# Mutations in a minibinder against Csx16

Target, the bacterial CRISPR-associated protein Csx16: MTRWFVSRHPGALEWAQQQGLVGLRRVAHLDPALLAPGDLVIGTLPLHLAAAACARGARCLCLVVDLPAGARGRELSAAELDAYGARLEEFVVRRVCGGEPG

Starting minibinder, 84 residues: HHHHRERQIELDVDLDGETLTIIIIVRDGRVYARVDGREYLIRRNRPQFIFVGEFEIRVYVRGRTLTITITLRDDTFEVILRLQ

Predicted complex (target, then binder):
Amino acid sequence: MTRWFVSRHPGALEWAQQQGLVGLRRVAHLDPALLAPGDLVIGTLPLHLAAAACARGARCLCLVVDLPAGARGRELSAAELDAYGARLEEFVVRRVCGGEPG
Amino acid sequence: HHHHRERQIELDVDLDGETLTIIIIVRDGRVYARVDGREYLIRRNRPQFIFVGEFEIRVYVRGRTLTITITLRDDTFEVILRLQ
């Protein structure tokens, strides 16, 4: 089982390390071919990669924060993330081939 | 300590090199989606449709479940998460 950390958010990586998340494999770009069932994918992930991860039996977690209104859109430090109650929440992404022919 | 707080969930959509950021905001019991710099109120049990460039985005809240459907060309993705 591999714990993949995928984020362009520098504070999020530092925050995760401070939370004691060990064994994180940091990558700039997740290659879905490297995913195995039971892998954990943490961070902000393009949706097609998240769908591929879920389809391969991996679990996807995103960062959730409770922000004061003035902090919206600003990149947060690890200390700020902790102060704002940052946590990981699981989400599911599915590629939907549910369109009916014309 | 009853300051206005807003829960923020950031979703980066990257399909075929096209990118879009969807931010889900929960504030004062209401759900909003911010897409391309605009905020949309998401009414419960009623889908909100958002069109940005070639993206079609459908946001729907039922109970504590948020479903976001994102379509680009023939590709459709469904994102499901729980609002805590």

The binder meets the target by strand pairing. Its first strand forms backbone hydrogen bonds with target V65 and L67, and its last strand with target V92, R94 and V96. The site also includes a target helix bearing L47, H48 and A51, and charged target residues such as D66, R72, E89 and R95.

All structures and changes in binding described here are predicted, not measured.

## Trial 1: R7F/E39Q

What follows when R7F/E39Q removes two binder charges?

The variant ranks lower than the start. In the first strand, F7 keeps contact with target V64 and lies against R87, but cannot replace arginine's salt bridge to D66. Binder Q39 loses the bridge to target R72. Either loss could be responsible.

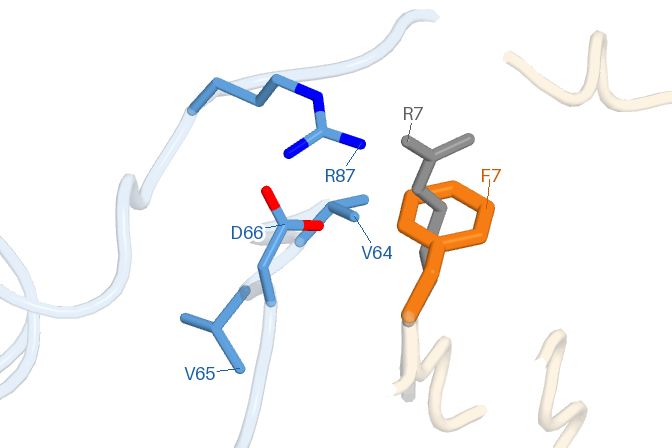
R7F near target V64, D66 and R87, with the old side chain gray, the new one orange and target residues blue. Throughout, dashed lines are the polar contacts of just the one model drawn; the text counts only contacts that most of the models share.

## Trial 2: D12I/F77I

How does D12I/F77I, with an isoleucine on each pairing strand, fare?

It brings a large predicted loss. Binder F77 spans target L47, H48, A51, V93 and R95, whereas I77 reaches only L47 and H48. Binder I12 adds contact with target P46 and a backbone bond to L47, but binder V13 and I70 lose touch with that leucine. Isoleucine at 77 may be too small to link helix and strand.

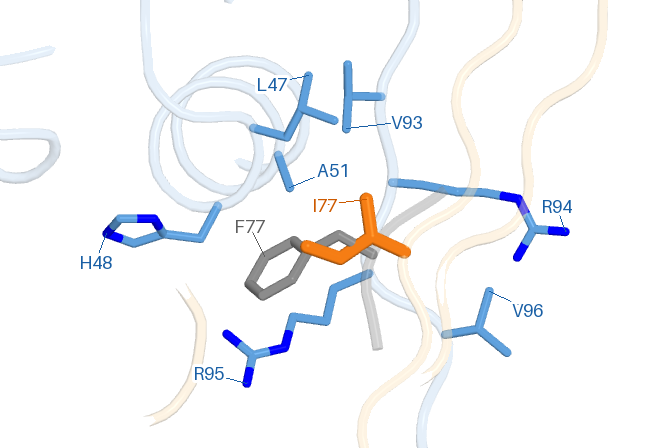
F77I among target L47, H48, A51, V93 and R95.

## Trial 3: E6S/F77V

What does E6S/F77V do?

The calculation strongly disfavors it. No reliable binding arrangement emerges, so the new contacts are unknown. Serine cannot form binder E6's salt bridge to target R72, and valine offers much less nonpolar surface than the ring it replaces.

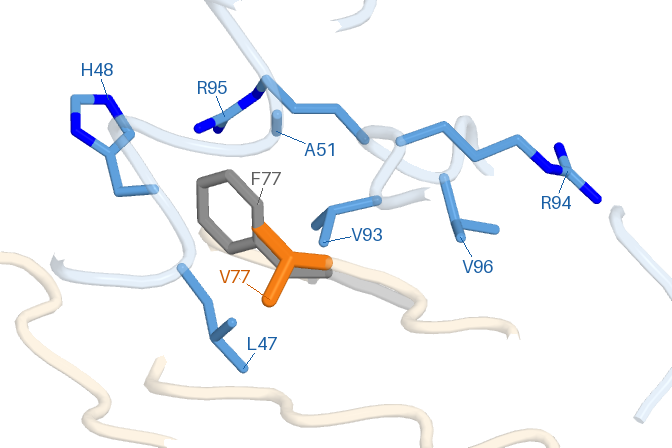
F77V beside target L47, H48 and V93.

## Trial 4: R7N/F77S

Where do the neutral, polar side chains of R7N/F77S leave the design?

It comes out far behind in the prediction and cannot be placed on the target with confidence. Asparagine lacks the charge that pairs with target D66, while serine probably leaves the surface around target L47 and V93 uncovered.

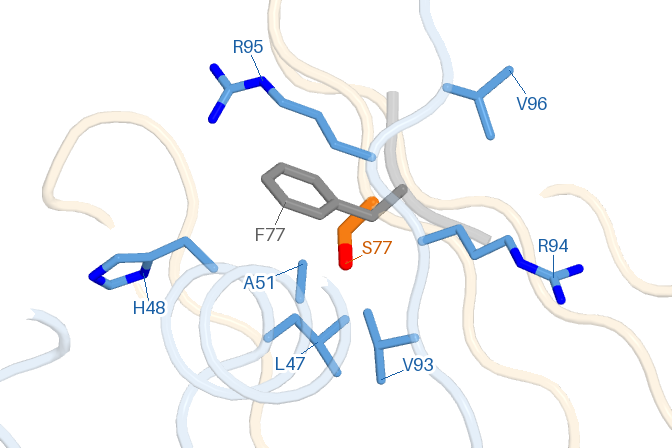
F77S, overlaid on the earlier design's pose, near target L47, H48 and V93.

## Trial 5: R7Y/D12L

R7Y/D12L changes only the first strand; what is the effect?

The pair is predicted to be very damaging. Binder Y7 stays against target V64 without the D66 salt bridge. Binder D12 rests on target T44, but L12 merely grazes the stretch from T44 to L47. A new hydrogen bond from binder Q84 to target E89 apparently cannot compensate.

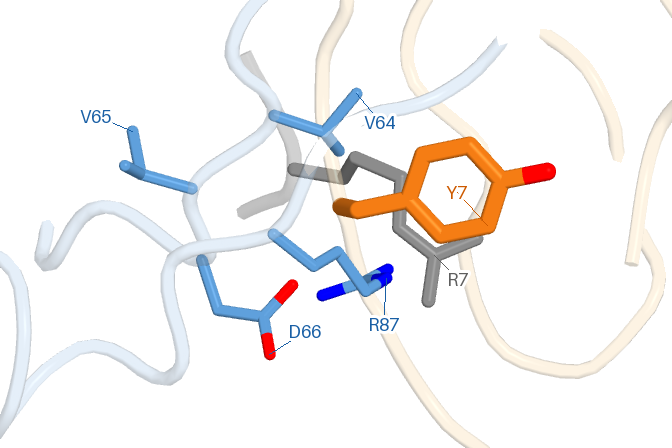
R7Y with target V64, D66 and R87.

## Trial 6: I25W/F77E

How does I25W/F77E compare with the running best?

It ranks far lower, and its position on the target is uncertain. Tryptophan adds bulk in the second strand, where binder I25 touches target R72. Glutamate at 77 would bring a charge against nonpolar target L47, A51 and V93, a likely cost.

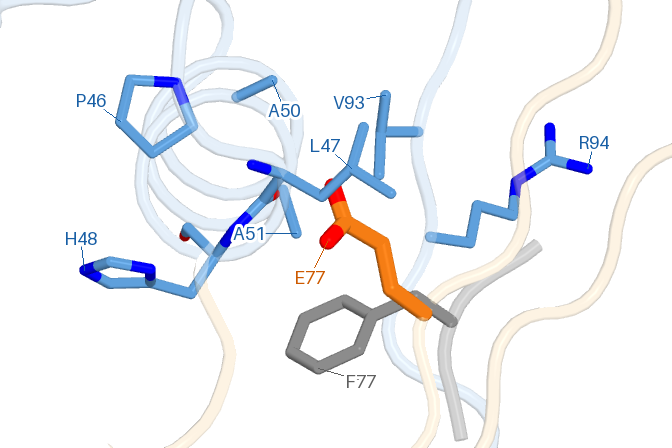
F77E, overlaid on the earlier design's pose, near target L47, A51 and V93.

## Trial 7: I70V/L81M

What comes of the hydrophobic exchanges in I70V/L81M?

The result is a predicted gain, and both mutations enter the running best. Binder V70, in the seventh strand, still touches target L47. In the last strand, M81 keeps leucine's contact with target F91 and also reaches C62 and E89. Methionine's flexible reach may explain the gain, though its effect is not isolated.

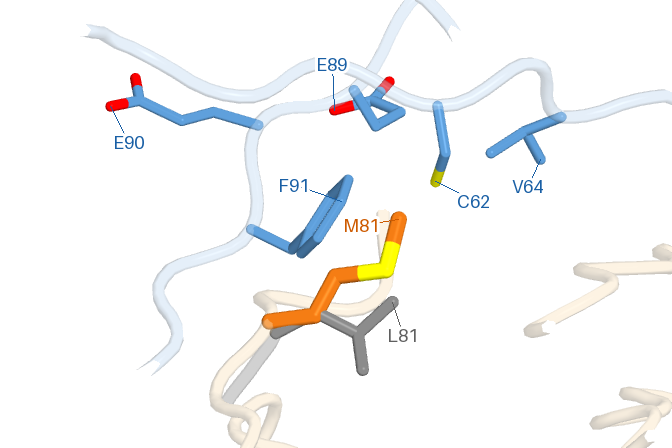
L81M beside target C62, E89 and F91.

## Trial 8: Q8T/T76I

Does Q8T/T76I shift the prediction?

It ranks about level and is not kept. Binder residue 8 still bonds to target V65 and touches L67, and residue 76 still bonds to and touches target V96. These hydrogen bonds use backbone atoms, which may leave some freedom in the side chains.

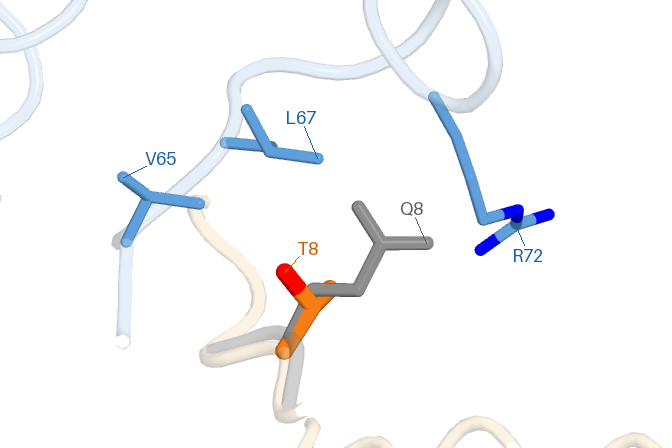
Q8T with target V65, L67 and R72.

## Trial 9: F77E/V79S

What happens when F77E/V79S makes the last strand more polar?

A large predicted loss follows, with no dependable model of the complex. In the running best, binder F77 lies between the target's helix and strand, and binder V79 covers target F91 and V93. Polar replacements presumably pay to shed water there while offering little packing.

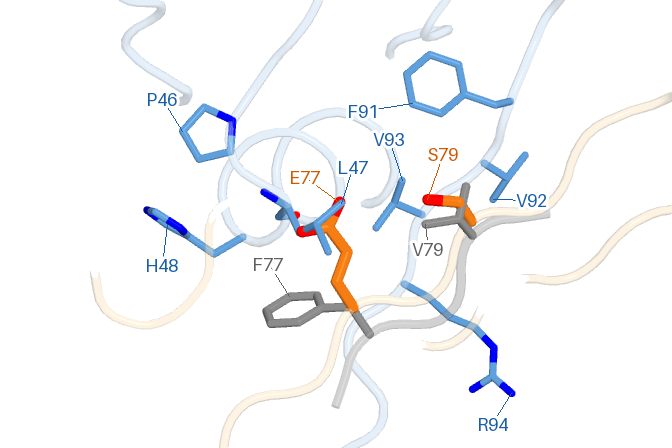
F77E/V79S, overlaid on the earlier design's pose, near target L47, F91 and V93.

## Trial 10: V13M/Q84N

V13M/Q84N lengthens one side chain and shortens another; does it matter?

The pair is predicted to be tolerated, leaving the running best unchanged. Binder M13 meets target L47 as valine does, and the terminal N84 preserves glutamine's hydrogen bond to target E89.

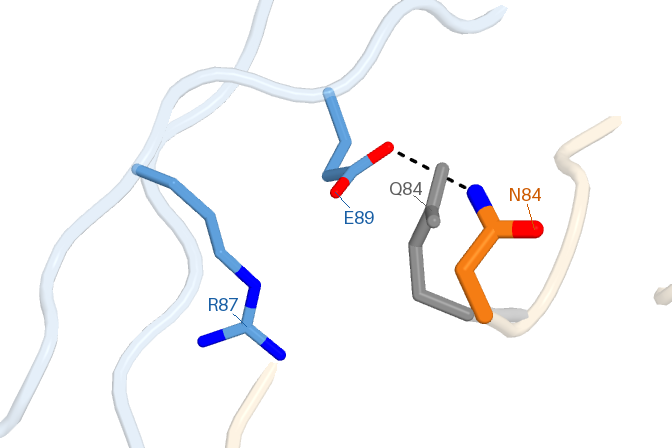
Q84N near target R87 and E89.

## Trial 11: Q8M/I25D

How does the calculation treat Q8M/I25D?

It is disfavored. Binder D25 gains a salt bridge to target R72, where I25 now has no stable contact. Binder M8 keeps the backbone bond to target V65 but no longer touches L67, as glutamine and threonine both do. That lost packing may outweigh the new charge pair.

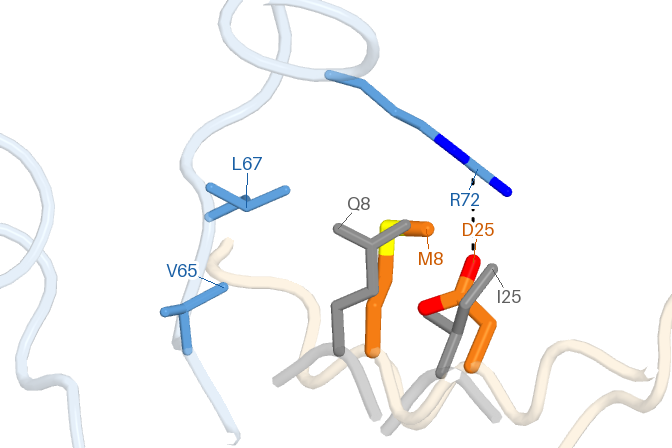
Q8M/I25D with target V65, L67 and R72.

## Trial 12: E6F/M81R

What is the effect of E6F/M81R?

The variant comes out behind in the prediction. Binder F6 retains the backbone bond to target L67 but trades the R72 salt bridge for contact with P68 and A69. Binder R81 pairs with target E89 and stays on F91, yet leaves C62. The new contacts seem worth less than the old.

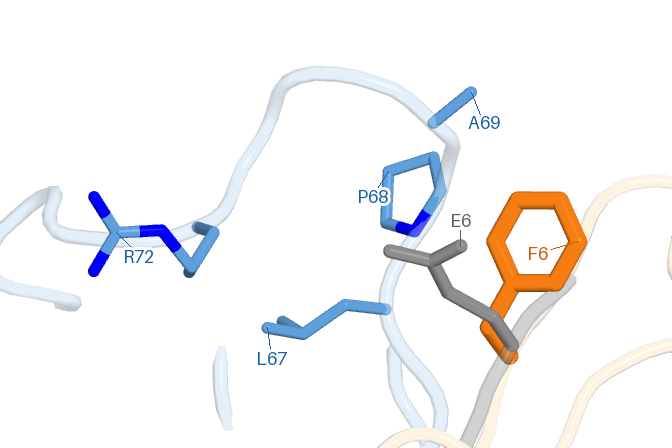
E6F near target L67, P68, A69 and R72.

## Trial 13: E6V/F77I

Where does E6V/F77I, with two branched side chains, rank?

It ranks far lower, and the modelled placement is unreliable. Valine cannot pair with target R72, and isoleucine removes the ring at binder position 77. The other F77I variant also falls far behind, which casts suspicion on the shared mutation.

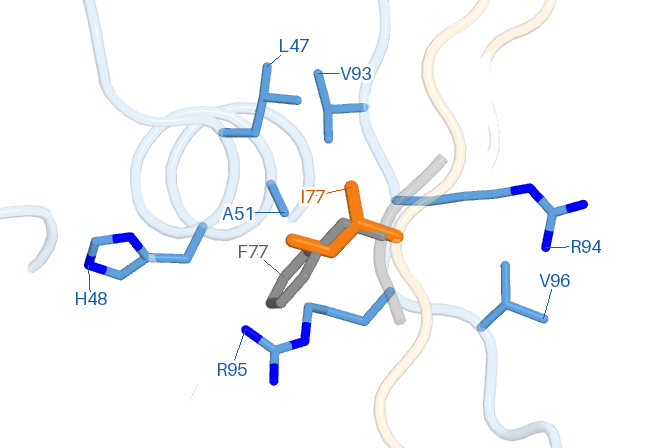
F77I with target L47, H48, A51 and V93.

## Trial 14: D14R/M81K

What does the added positive charge of D14R/M81K do?

The prediction is essentially unchanged, and the pair is not carried forward. Binder R14 keeps the contact with target P46 and the backbone bond to L47. Binder K81, unlike R81, preserves methionine's contacts with target C62, E89 and F91, and it adds a salt bridge to E89.

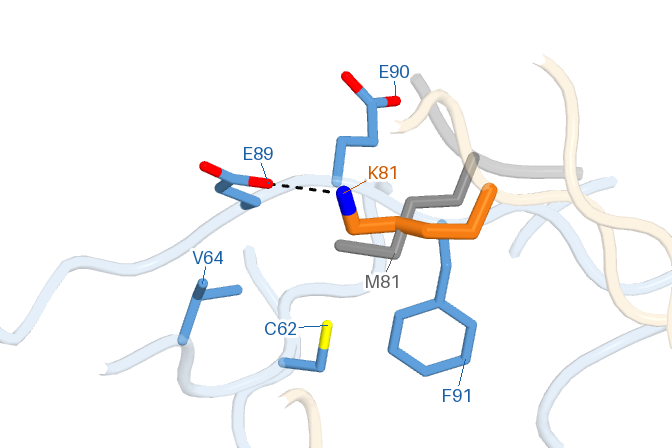
M81K beside target C62, E89 and F91.

## Trial 15: R5H/R7K

How does R5H/R7K, replacing two arginines, fare?

It produces a predicted loss. In the binder's opening loop, H5 extends its contact from target L67 to D66 and P68. Binder K7, although positive, loses the target D66 salt bridge and V64 contact while remaining near the like-charged R87. Binder D14 also loses its backbone bond to target L47. Charge alone may not suffice at position 7.

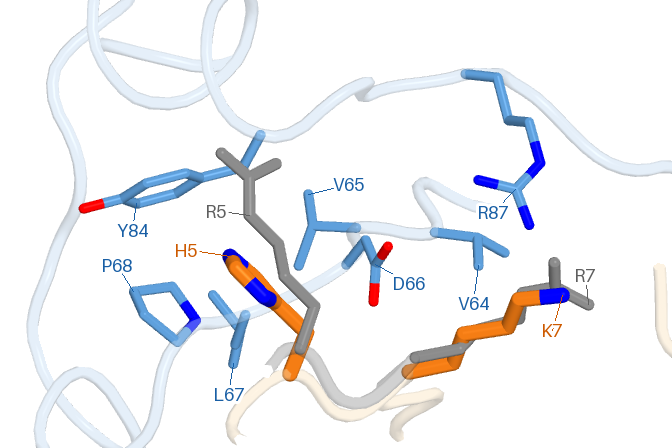
R5H/R7K near target V64, D66, L67 and R87.

## Trial 16: D12Y/T76D

What follows from D12Y/T76D?

The calculation disfavors it. Binder Y12 touches target P46 as well as T44, and binder D76 keeps its hold on target V96. Binder D14 shifts its hydrogen bond from target L47 to H48. These contacts do not clearly explain the loss.

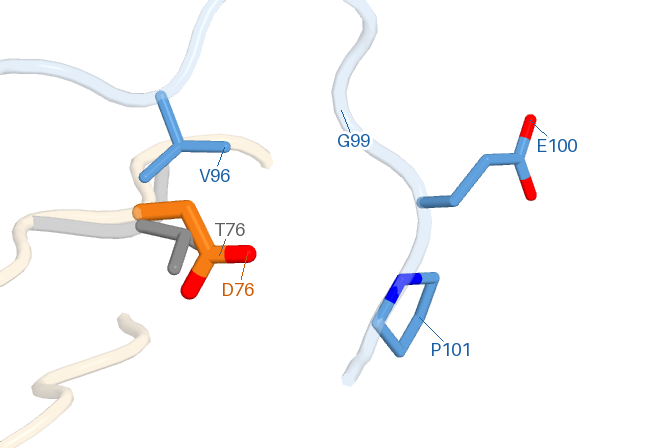
T76D near target V96, G99 and E100.

## Trial 17: D12P/D75K

D12P/D75K puts proline in a strand and reverses a charge; what results?

The variant ranks higher and becomes the running best. Binder P12 rests on target T44 as aspartate does, while binder K75 gives up a salt bridge and only brushes target R95. The contacts offer no clear reason for the gain, though proline might steady the local backbone.

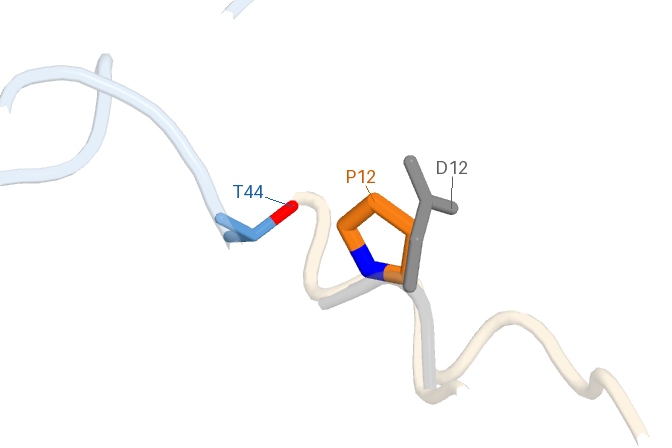
D12P beside target T44.

## Trial 18: V13I/F77Y

How do the slightly larger side chains of V13I/F77Y compare?

They are favored by the calculation, and both are carried forward. Binder I13 stays on target L47, and Y77 keeps all of phenylalanine's contacts. Nearby, binder K75 now meets target G98 and G99, and binder T76 adds a backbone bond to target C97. The extended strand pairing may contribute, but neither mutation can be credited alone.

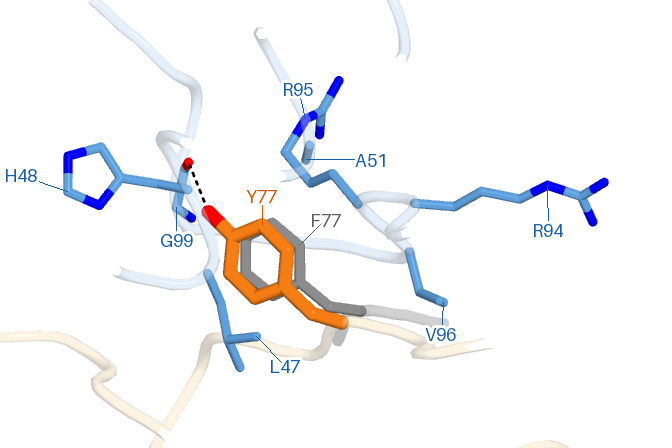
F77Y among target L47, H48, A51 and R95.

## Trial 19: I80L/R82K

What does I80L/R82K do in the last strand?

It comes out about even in the prediction and is not kept. Binder L80 holds the backbone bond to target V92 but loses contact with R94. Binder residue 82 only skims the target near E89, whether arginine or lysine.

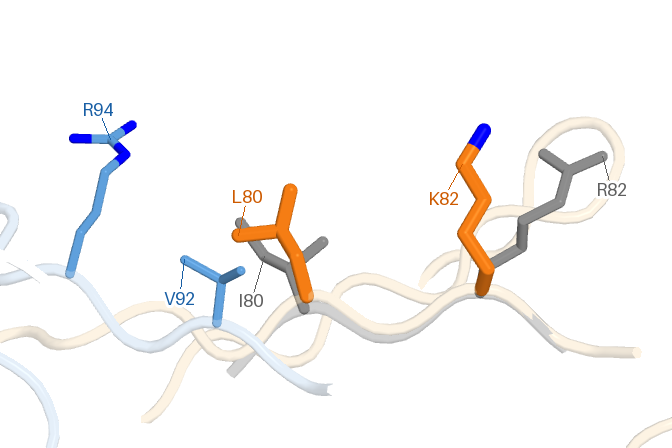
I80L/R82K with target V92 and R94.

## What Csx16 wants from a binder

The overall best design carries D12P/V13I/I70V/D75K/F77Y/L81M and ranks far higher than the start in the prediction: HHHHRERQIELPIDLDGETLTIIIIVRDGRVYARVDGREYLIRRNRPQFIFVGEFEIRVYVRGRTLTITVTLRDKTYEVIMRLQ

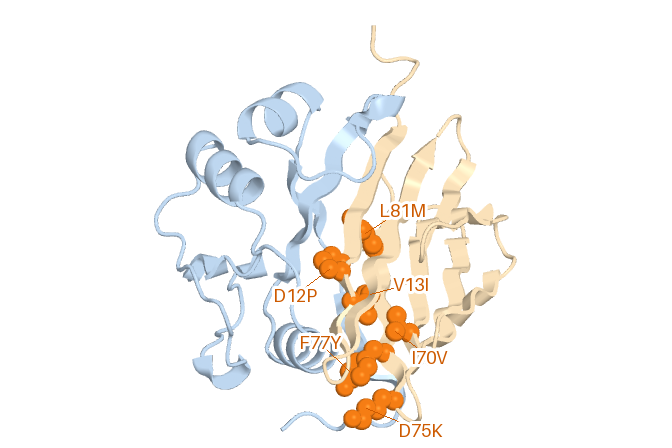
The final complex, with the target pale blue, the binder pale orange and side chains that differ from the start as orange spheres.

The predictions favor a binder that pairs its strands with target V65 to L67 and V92 to C97 and covers the adjoining nonpolar surface. Because mutations come in pairs, preferences at single positions are inferences.

The clearest preference is for an aromatic ring, phenylalanine or tyrosine, at binder position 77, spanning target L47, H48, A51, V93 and R95. Favored designs also keep hydrophobic residues at 13 and 70 against target L47, and at 79 against target F91. A long, flexible side chain suits 81, reaching target C62, E89 and F91. In the first strand, the predictions favor binder E6 opposite target R72, binder R7 opposite target D66, and a residue at 8 that touches target L67. Proline at 12 is favored together with lysine at 75.

The predictions argue most strongly against smaller or charged side chains at binder position 77. They also count against replacing binder E6 or R7, and against bulky hydrophobic residues at 12. An added salt bridge is no assurance of a predicted gain, especially when existing packing is lost.